# Fitting a minibinder to an HxlR-family regulator

A phenylalanine sits in a loop between two strands of our target, an HxlR-family transcriptional regulator from Halobacteria. It marks one end of a site that runs across those strands to a pair of helices.

The target: MSSTESRLTHGWNGTVAHPQASLISMTDLFGRKWCPVVLYRVLRDGPMGFSELKRDIDGISGKMLTESLDTLETGYGLVERSVVSDRPFRVTYEPTERGESLDPLLGEMLDWATEHMDPEVA

The starting design, a 91-residue minibinder: MSIAERIRAIAQYVRNNAGDNDDFAYLYMIVDGLGLYRQEKGTLPPEYVEEVIAFTKEVIERMKALGDERRTKVAEEVLAGLQEILAELRQ

A model of the two together, with the target as the first chain:
């Protein structure tokens, strides 16, 4: 009788060493209202500038976008800024390799939510 | 401090002092972007600084029209800092 997770992880294609701590860590990112939304846009439509993101994400304030981008970039390393050349001067965001690795997870979360939840426009 | 560091300090001043306002969110991002450009390229075309100065002046006028004295002062500090940077780039 080795551990309690063998029954719980059967459907996950393997075992997870620290399932509770891992889930709590994911909640730190996905429990923030705007970070998953901003990450999704950058993954799907990047490279994107600040003005494009602000325009495309309904209901986000400039301050919340700034904080979300900082969290994603500096806090989690999921997006990075690039300086776009000459005319006009602007900065864009695009996913890092680490950020791209979350794309399949986001896809599965969206599929599940579409199937089993009734998302509302806030 | 290097030119890049001084520019990024100006951007941080905006972020720390202007609160939740869309003009200042954009101003923070674009000023910080000038610093990033300088850091990455080793140069900074003066016309980019001039573009950001022009936007900063527009923000000043909008904050004055609203009677927002605190935000007016924040934008005026940014303007002064960027004008010093521009003057240095033209040496």
């Amino acid at each position: 009788m080795s551990s309690t997770e063998s029954r719980l992880t059967h459907g996950w294609n393997g075992t997870v060493a620290h399932p509770q701590a891992s889930l709590i860590s994911m909640t730190d990112l996905f429990g923030r209202k705007w970070c998953p939304v901003v990450l999704y846009r950058v993954l799907r439509d990047g490279p994107m500038g600040f003005s494009e993101l602000k325009r495309d994400i309904d209901g986000i304030s400039g301050k919340m976008l700034t904080e979300s981008l900082d969290t994603l970039e500096t806090g989690y390393g999921l997006v990075e800024r690039s300086v776009v050349s000459d005319r006009p001067f602007r900065v864009t965001y695009e996913p890092t390799e680490r950020g791209e690795s979350l794309d399949p997870l986001l896809g599965e979360m969206l599929d599940w939510a579409t199937e089993h939840m009734d998302p509302e426009v806030a | 401090m290097s030119i890049a560091e001084r520019i990024r300090a100006i951007a941080q001043y905006v972020r720390n002092n202007a609160g939740d306002n869309d003009d200042f969110a954009y101003l923070y991002m674009i000023v910080d972007g000038l610093g990033l450009y300088r850091q990455e390229k080793g140069t900074l075309p003066p016309e980019y600084v001039e573009e950001v100065i022009a936007f900063t002046k527009e923000v000043i006028e909008r904050m004055k029209a609203l009677g927002d004295e605190r935000r007016t002062k924040v934008a005026e500090e940014v303007l002064a800092g960027l004008q010093e940077i521009l003057a240095e780039l033209r040496q």

All structures and binding effects here are computed, so however believable they look, none has been measured. Each mutant is built on the running best and compared with it.

## Along the target's helices and strands

What do R15I and D22E do? The binder's R15 forms a salt bridge with target D70, while its D22 pairs with target K54 and hydrogen-bonds to the G62 backbone.

Prediction: The mutant scores far below the starting design, with no reliable placement on the target. Isoleucine cannot make the salt bridge, and the longer glutamate may overshoot D22's partners.

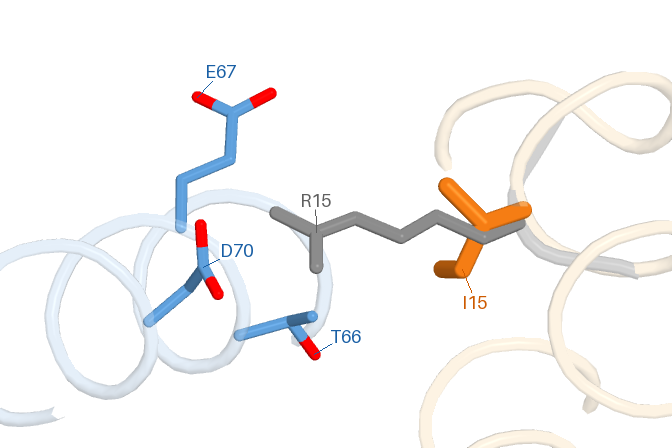
R15I near target T66, E67 and D70, overlaid on the earlier pose, with the old side chain gray, the new one orange and target residues blue. Only one of the repeated predictions is pictured each time, with dashes for its possible hydrogen bonds; only those that persist from model to model count as bonds in the text.

How about A25R with L36S? Binder A25 lies against target F50 and G62, and L36 against target R81 and V83.

Prediction: Far below the start, with no convincing docking. Arginine may be unwelcome near the target's lysines, while serine gives up most of leucine's nonpolar surface.

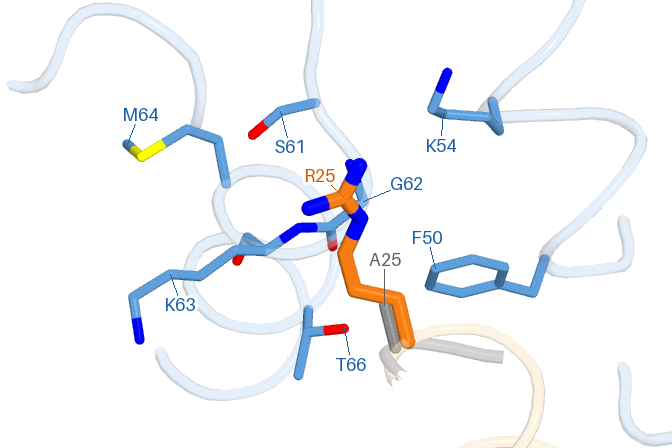
A25R overlaid on the earlier pose, near target F50, K54, G62 and K63.

What if D22M comes with Y37A? Binder D22 holds target K54 and G62, and Y37 covers target V83 and F89, the loop phenylalanine.

Prediction: This scores far below the start, and its position is uncertain. Losing either the charge pair or the large side chain could be responsible.

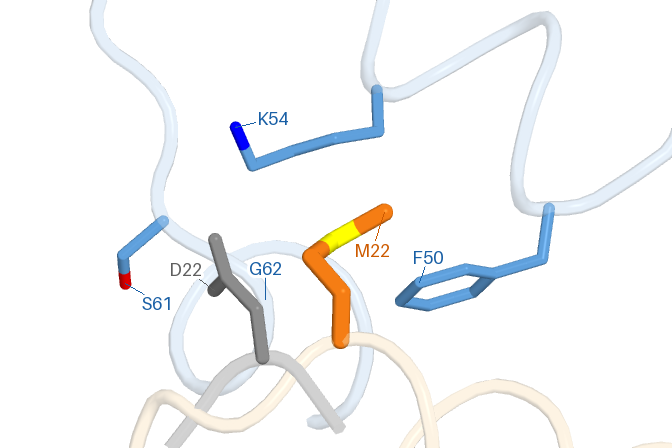
D22M beside target K54, S61 and G62.

And Y26V with D32N? The binder's Y26 rests on target F50, and its D32 is salt-bridged to target R81.

Prediction: The pair lands far below the start, without a dependable complex. Asparagine lacks the charge that complements R81, and short, branched valine may suit the helix poorly.

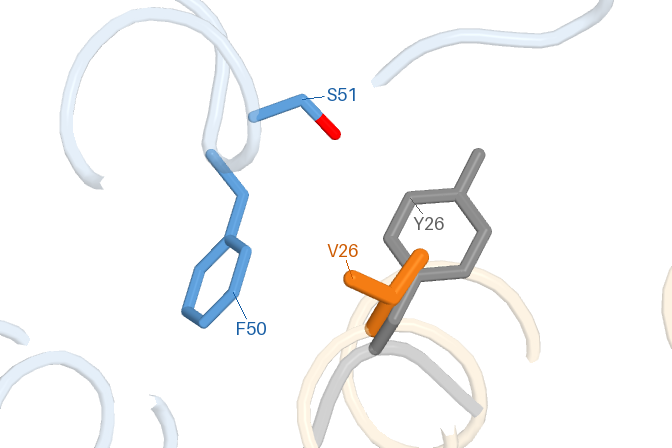
Y26V beside target F50 and S51.

Where do M29K and L34M lead? Binder M29 touches target F50, and L34 touches target F89.

Prediction: They score far below the start, and no clear binding arrangement emerges. Burying lysine's charge near F50 could be costly, as could replacing leucine with a more flexible chain.

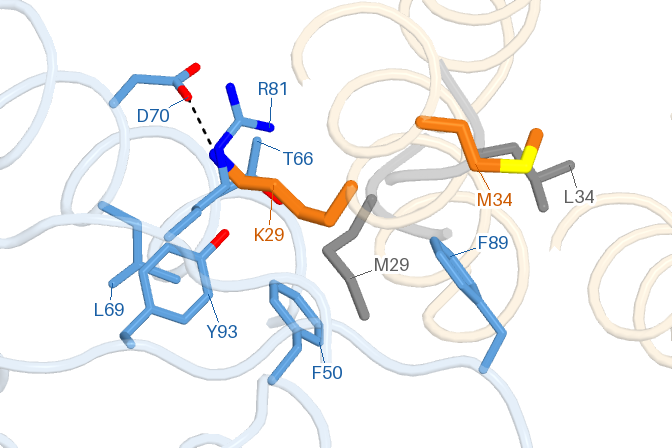
M29K and L34M with target F50, T66, R81 and F89.

What happens with D22L and Y28N? Binder D22 makes its polar links to target K54 and G62, while Y28 leans on target T66.

Prediction: The result falls far below the start, with the docking unresolved. Every D22 replacement has come with such a drop, suggesting that both its length and charge matter, though none is tested alone.

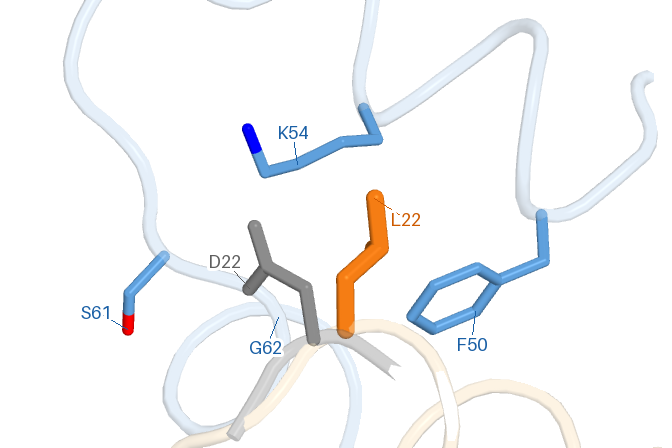
D22L near target K54, S61 and G62.

What about M29H with I30L? These binder neighbors contact different target phenylalanines, M29 meeting F50 and I30 meeting F89.

Prediction: The mutant scores above the start and becomes the running best. H29 keeps F50 and adds target T66, while L30 only grazes F89. A compact, mostly neutral ring may suit this partly polar spot better than methionine or lysine, although L30 may contribute too.

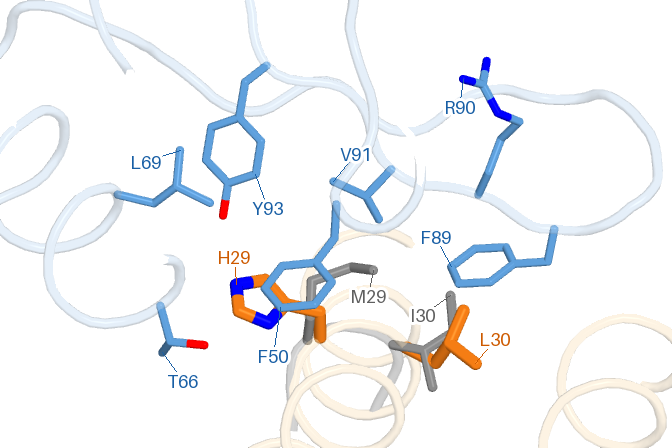
M29H and I30L with target F50, T66 and F89.

How do R8Y and Y26E fare? Binder R8 sits near the similarly charged target R81, and Y26 lies against target F50.

Prediction: Together they score above the running best, and both are carried forward. Y8 makes no lasting target contact, while E26 stays against F50 and hydrogen-bonds to target S51. Elsewhere, binder D22 settles against K54, and D20 loses its contact with K63. Relief of charge repulsion, the new bond, or both could explain the gain.

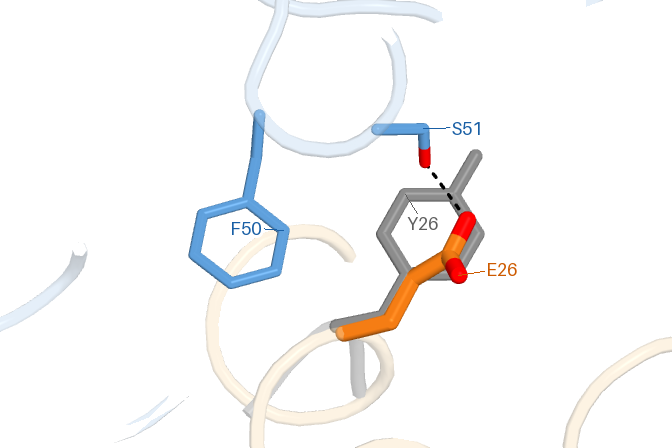
Y26E beside target F50 and S51.

## The F89 loop and the far edge of the site

What comes of L34W and Y48R? Binder L34 and Y48 both touch target F89, and Y48 now also lies against target D86, hydrogen-bonding to its backbone.

Prediction: The mutant scores far below the running best and cannot be placed with confidence. Tryptophan may crowd F89, and arginine brings positive charge toward target R87.

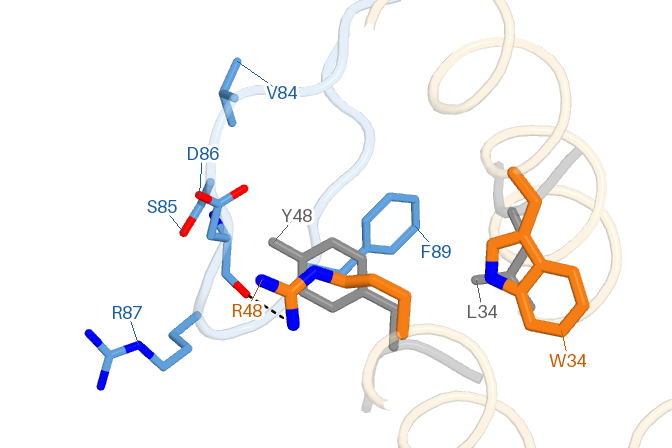
L34W and Y48R by target D86, R87 and F89.

What about R15N with G19W? Binder R15 pairs with target D70, and G19, in a loop, just brushes target K63.

Prediction: Far below the running best. N15 has no consistent partner, and W19, despite its size, still only skims K63. The likely cost is a lost salt bridge, perhaps along with glycine's flexibility.

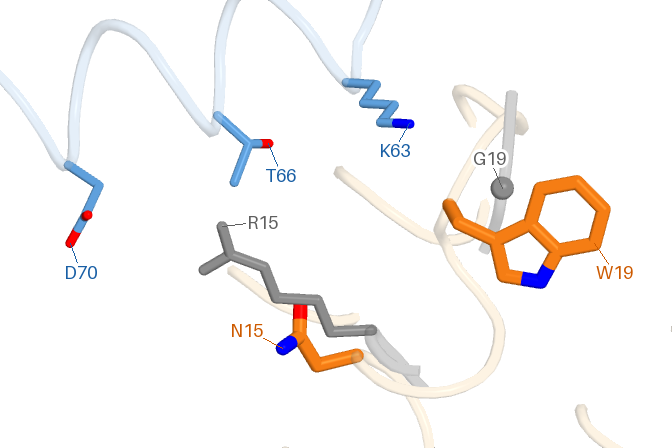
R15N and G19W near target K63, T66 and D70.

## Across the central helix's footprint

What follows from A25Y and L36F? Binder A25 meets target F50 and G62, while L36 meets R81 and V83 on the target's strands.

Prediction: This pair scores above the running best and takes its place. Y25 leaves F50 and spreads over G62, K63 and T66, while F36 extends its reach to S82 and V91. Binder K41 gains contact with V83, and Y37 loses a hydrogen bond to S85. Broad, uncharged rings probably cover these surfaces well, though their shares of the gain cannot be separated.

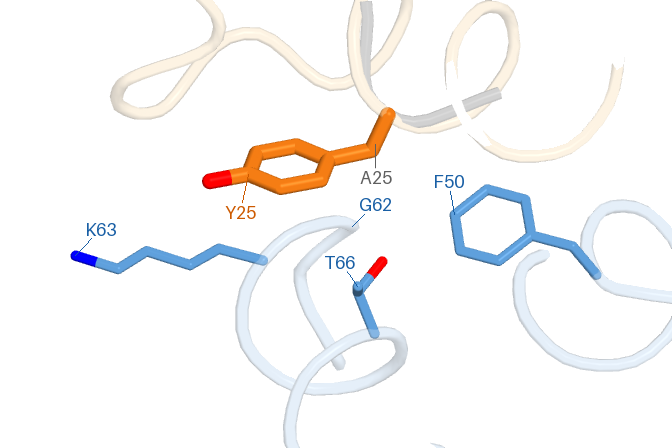
A25Y with target F50, G62, K63 and T66.

## Charge pairs and their neighbors

How do R15W and E51K compare? Binder R15 pairs with target D70. Binder E51 lies against target R87 and P88, forming a salt bridge with R87 and a hydrogen bond to the F89 backbone.

Prediction: They score far below the running best. W15 rests on T66, and K51 keeps only P88. Binder E47 and Y48 lose touch with R87, and D22 fits less closely against K54. Losing salt bridges at both ends of the site is a plausible cause.

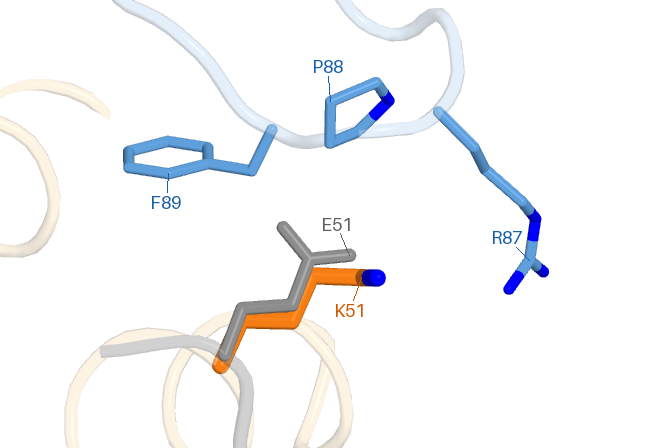
E51K beside target R87, P88 and F89.

And Y37R with E51D? Binder Y37 covers target V83 and F89, while E51 grips the target's R87–F89 stretch.

Prediction: The mutant scores about level with the running best, which stays. D51 preserves the salt bridge and backbone bond, so a shorter acid appears sufficient. R37 keeps V83 but leaves F89. Binder E47 gains a backbone hydrogen bond to R87, perhaps offsetting contacts lost by F36, K41 and Y48.

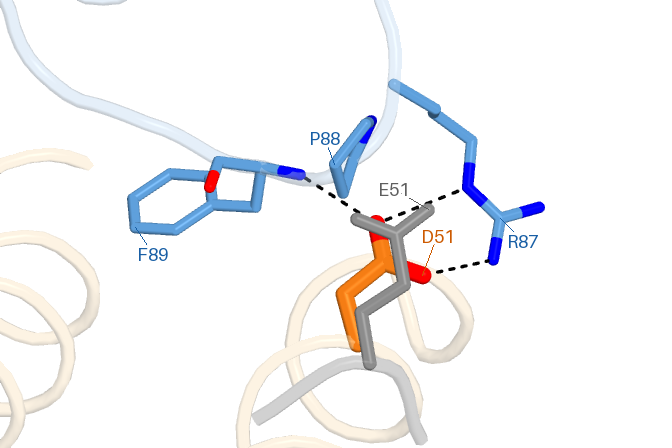
E51D beside target R87, P88 and F89.

What do E26L and D32E bring? Binder E26 touches target F50 and hydrogen-bonds to S51, and D32 pairs with target R81.

Prediction: The score hardly moves, and neither change is kept. L26 retains F50, and E32 retains the salt bridge. The S51 bond thus looks dispensable, which hints that R8Y mattered in the earlier gain.

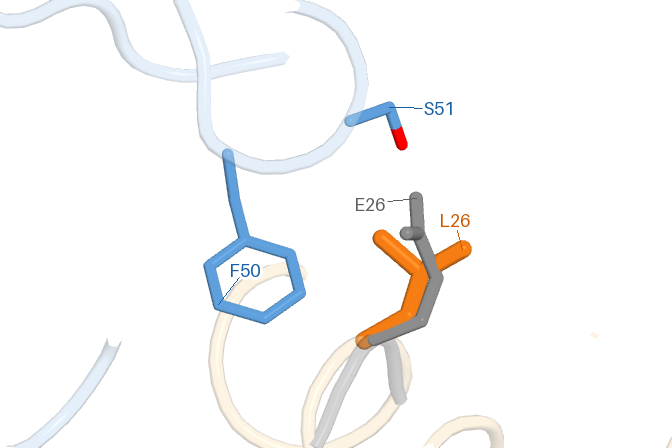
E26L beside target F50 and S51.

What if R15K joins F36K? Binder R15 bridges to target D70, and F36 covers target R81, S82, V83 and V91.

Prediction: The mutant scores far below the running best. K15 keeps its charge but loses D70, only brushing T66. K36 still touches R81 and V83, but puts like charges together. Binder Y37 and K41 also lose contacts, while H29, L30 and Y48 gain some. Lysine's shorter reach at 15 and repulsion at 36 probably outweigh those gains.

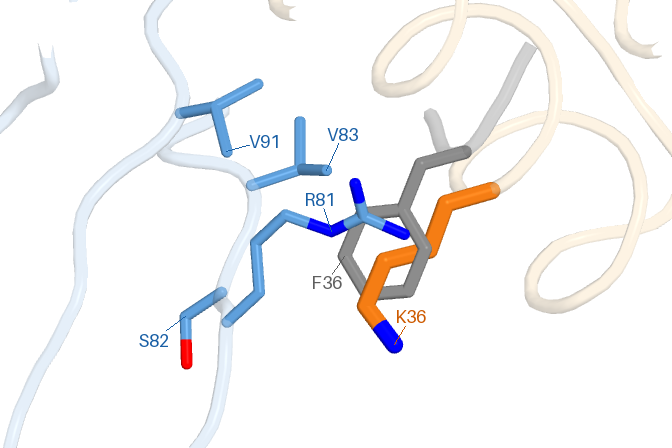
F36K with target R81, S82, V83 and V91.

## The third helix against the loop

What about Y48P with V52A? Binder Y48 now lies against target R87 and F89, and V52 only grazes F89.

Prediction: This scores roughly even with the running best and is not carried forward. P48 keeps F89, while A52 loses regular contact. Binder E51 gives up its R87 salt bridge and P88 contact, as D20 gains a salt bridge with target K63. That trade may balance out, but the contacts do not explain why a helix tolerates proline here.

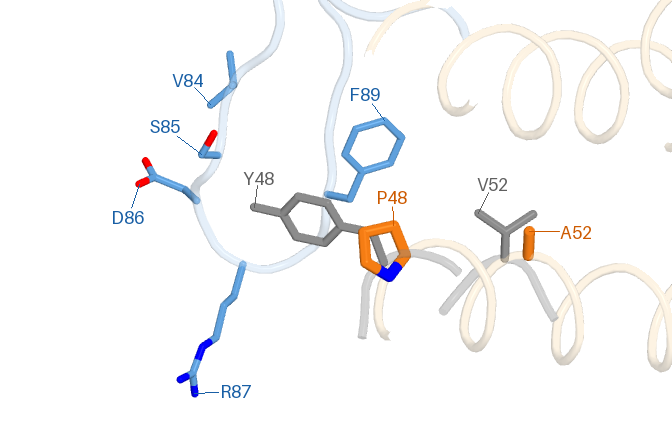
Y48P and V52A near target D86, R87 and F89.

## What this target wants

The best design overall carries R8Y, A25Y, Y26E, M29H, I30L and L36F. It scores far above the start, and its predicted interface is confident.

Its sequence: MSIAERIYAIAQYVRNNAGDNDDFYELYHLVDGLGFYRQEKGTLPPEYVEEVIAFTKEVIERMKALGDERRTKVAEEVLAGLQEILAELRQ

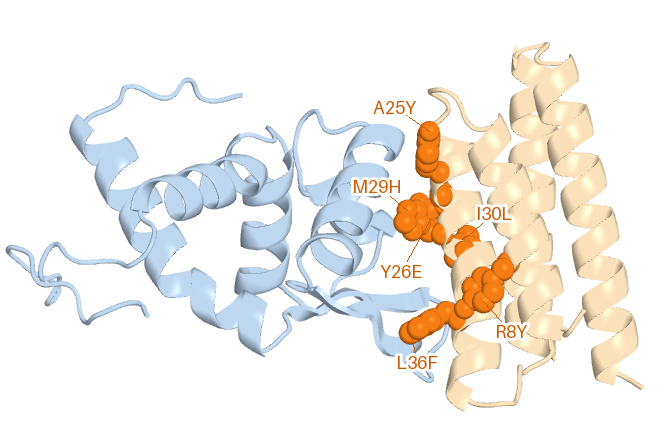
The final complex, with the target pale blue, the binder pale orange and the changed side chains as orange spheres.

Because changes came in pairs, each position's role is inferred. The predictions favor arginine at binder position 15 for target D70, aspartate at 22 for K54 and the G62 backbone, and either acid at 32 for R81 and at 51 for the R87 loop.

Between these anchors, they favor rings: tyrosine at 25 over G62, K63 and T66, histidine at 29 between F50 and T66, and phenylalanine at 36 across the strands. Leucine at 34 against F89 and tyrosine at 28 against T66 look worth keeping. Positions 26, 37 and 48 seem more forgiving, accepting some very different side chains that still reach F50, V83 and F89, respectively.

The predictions argue against replacing R15 or D22, removing the charge at 32, or shrinking 36 or 37 to a very small residue. They also disfavor positive charge at 8, 25, 29, 36, 48 and 51, on a site already rich in lysine and arginine.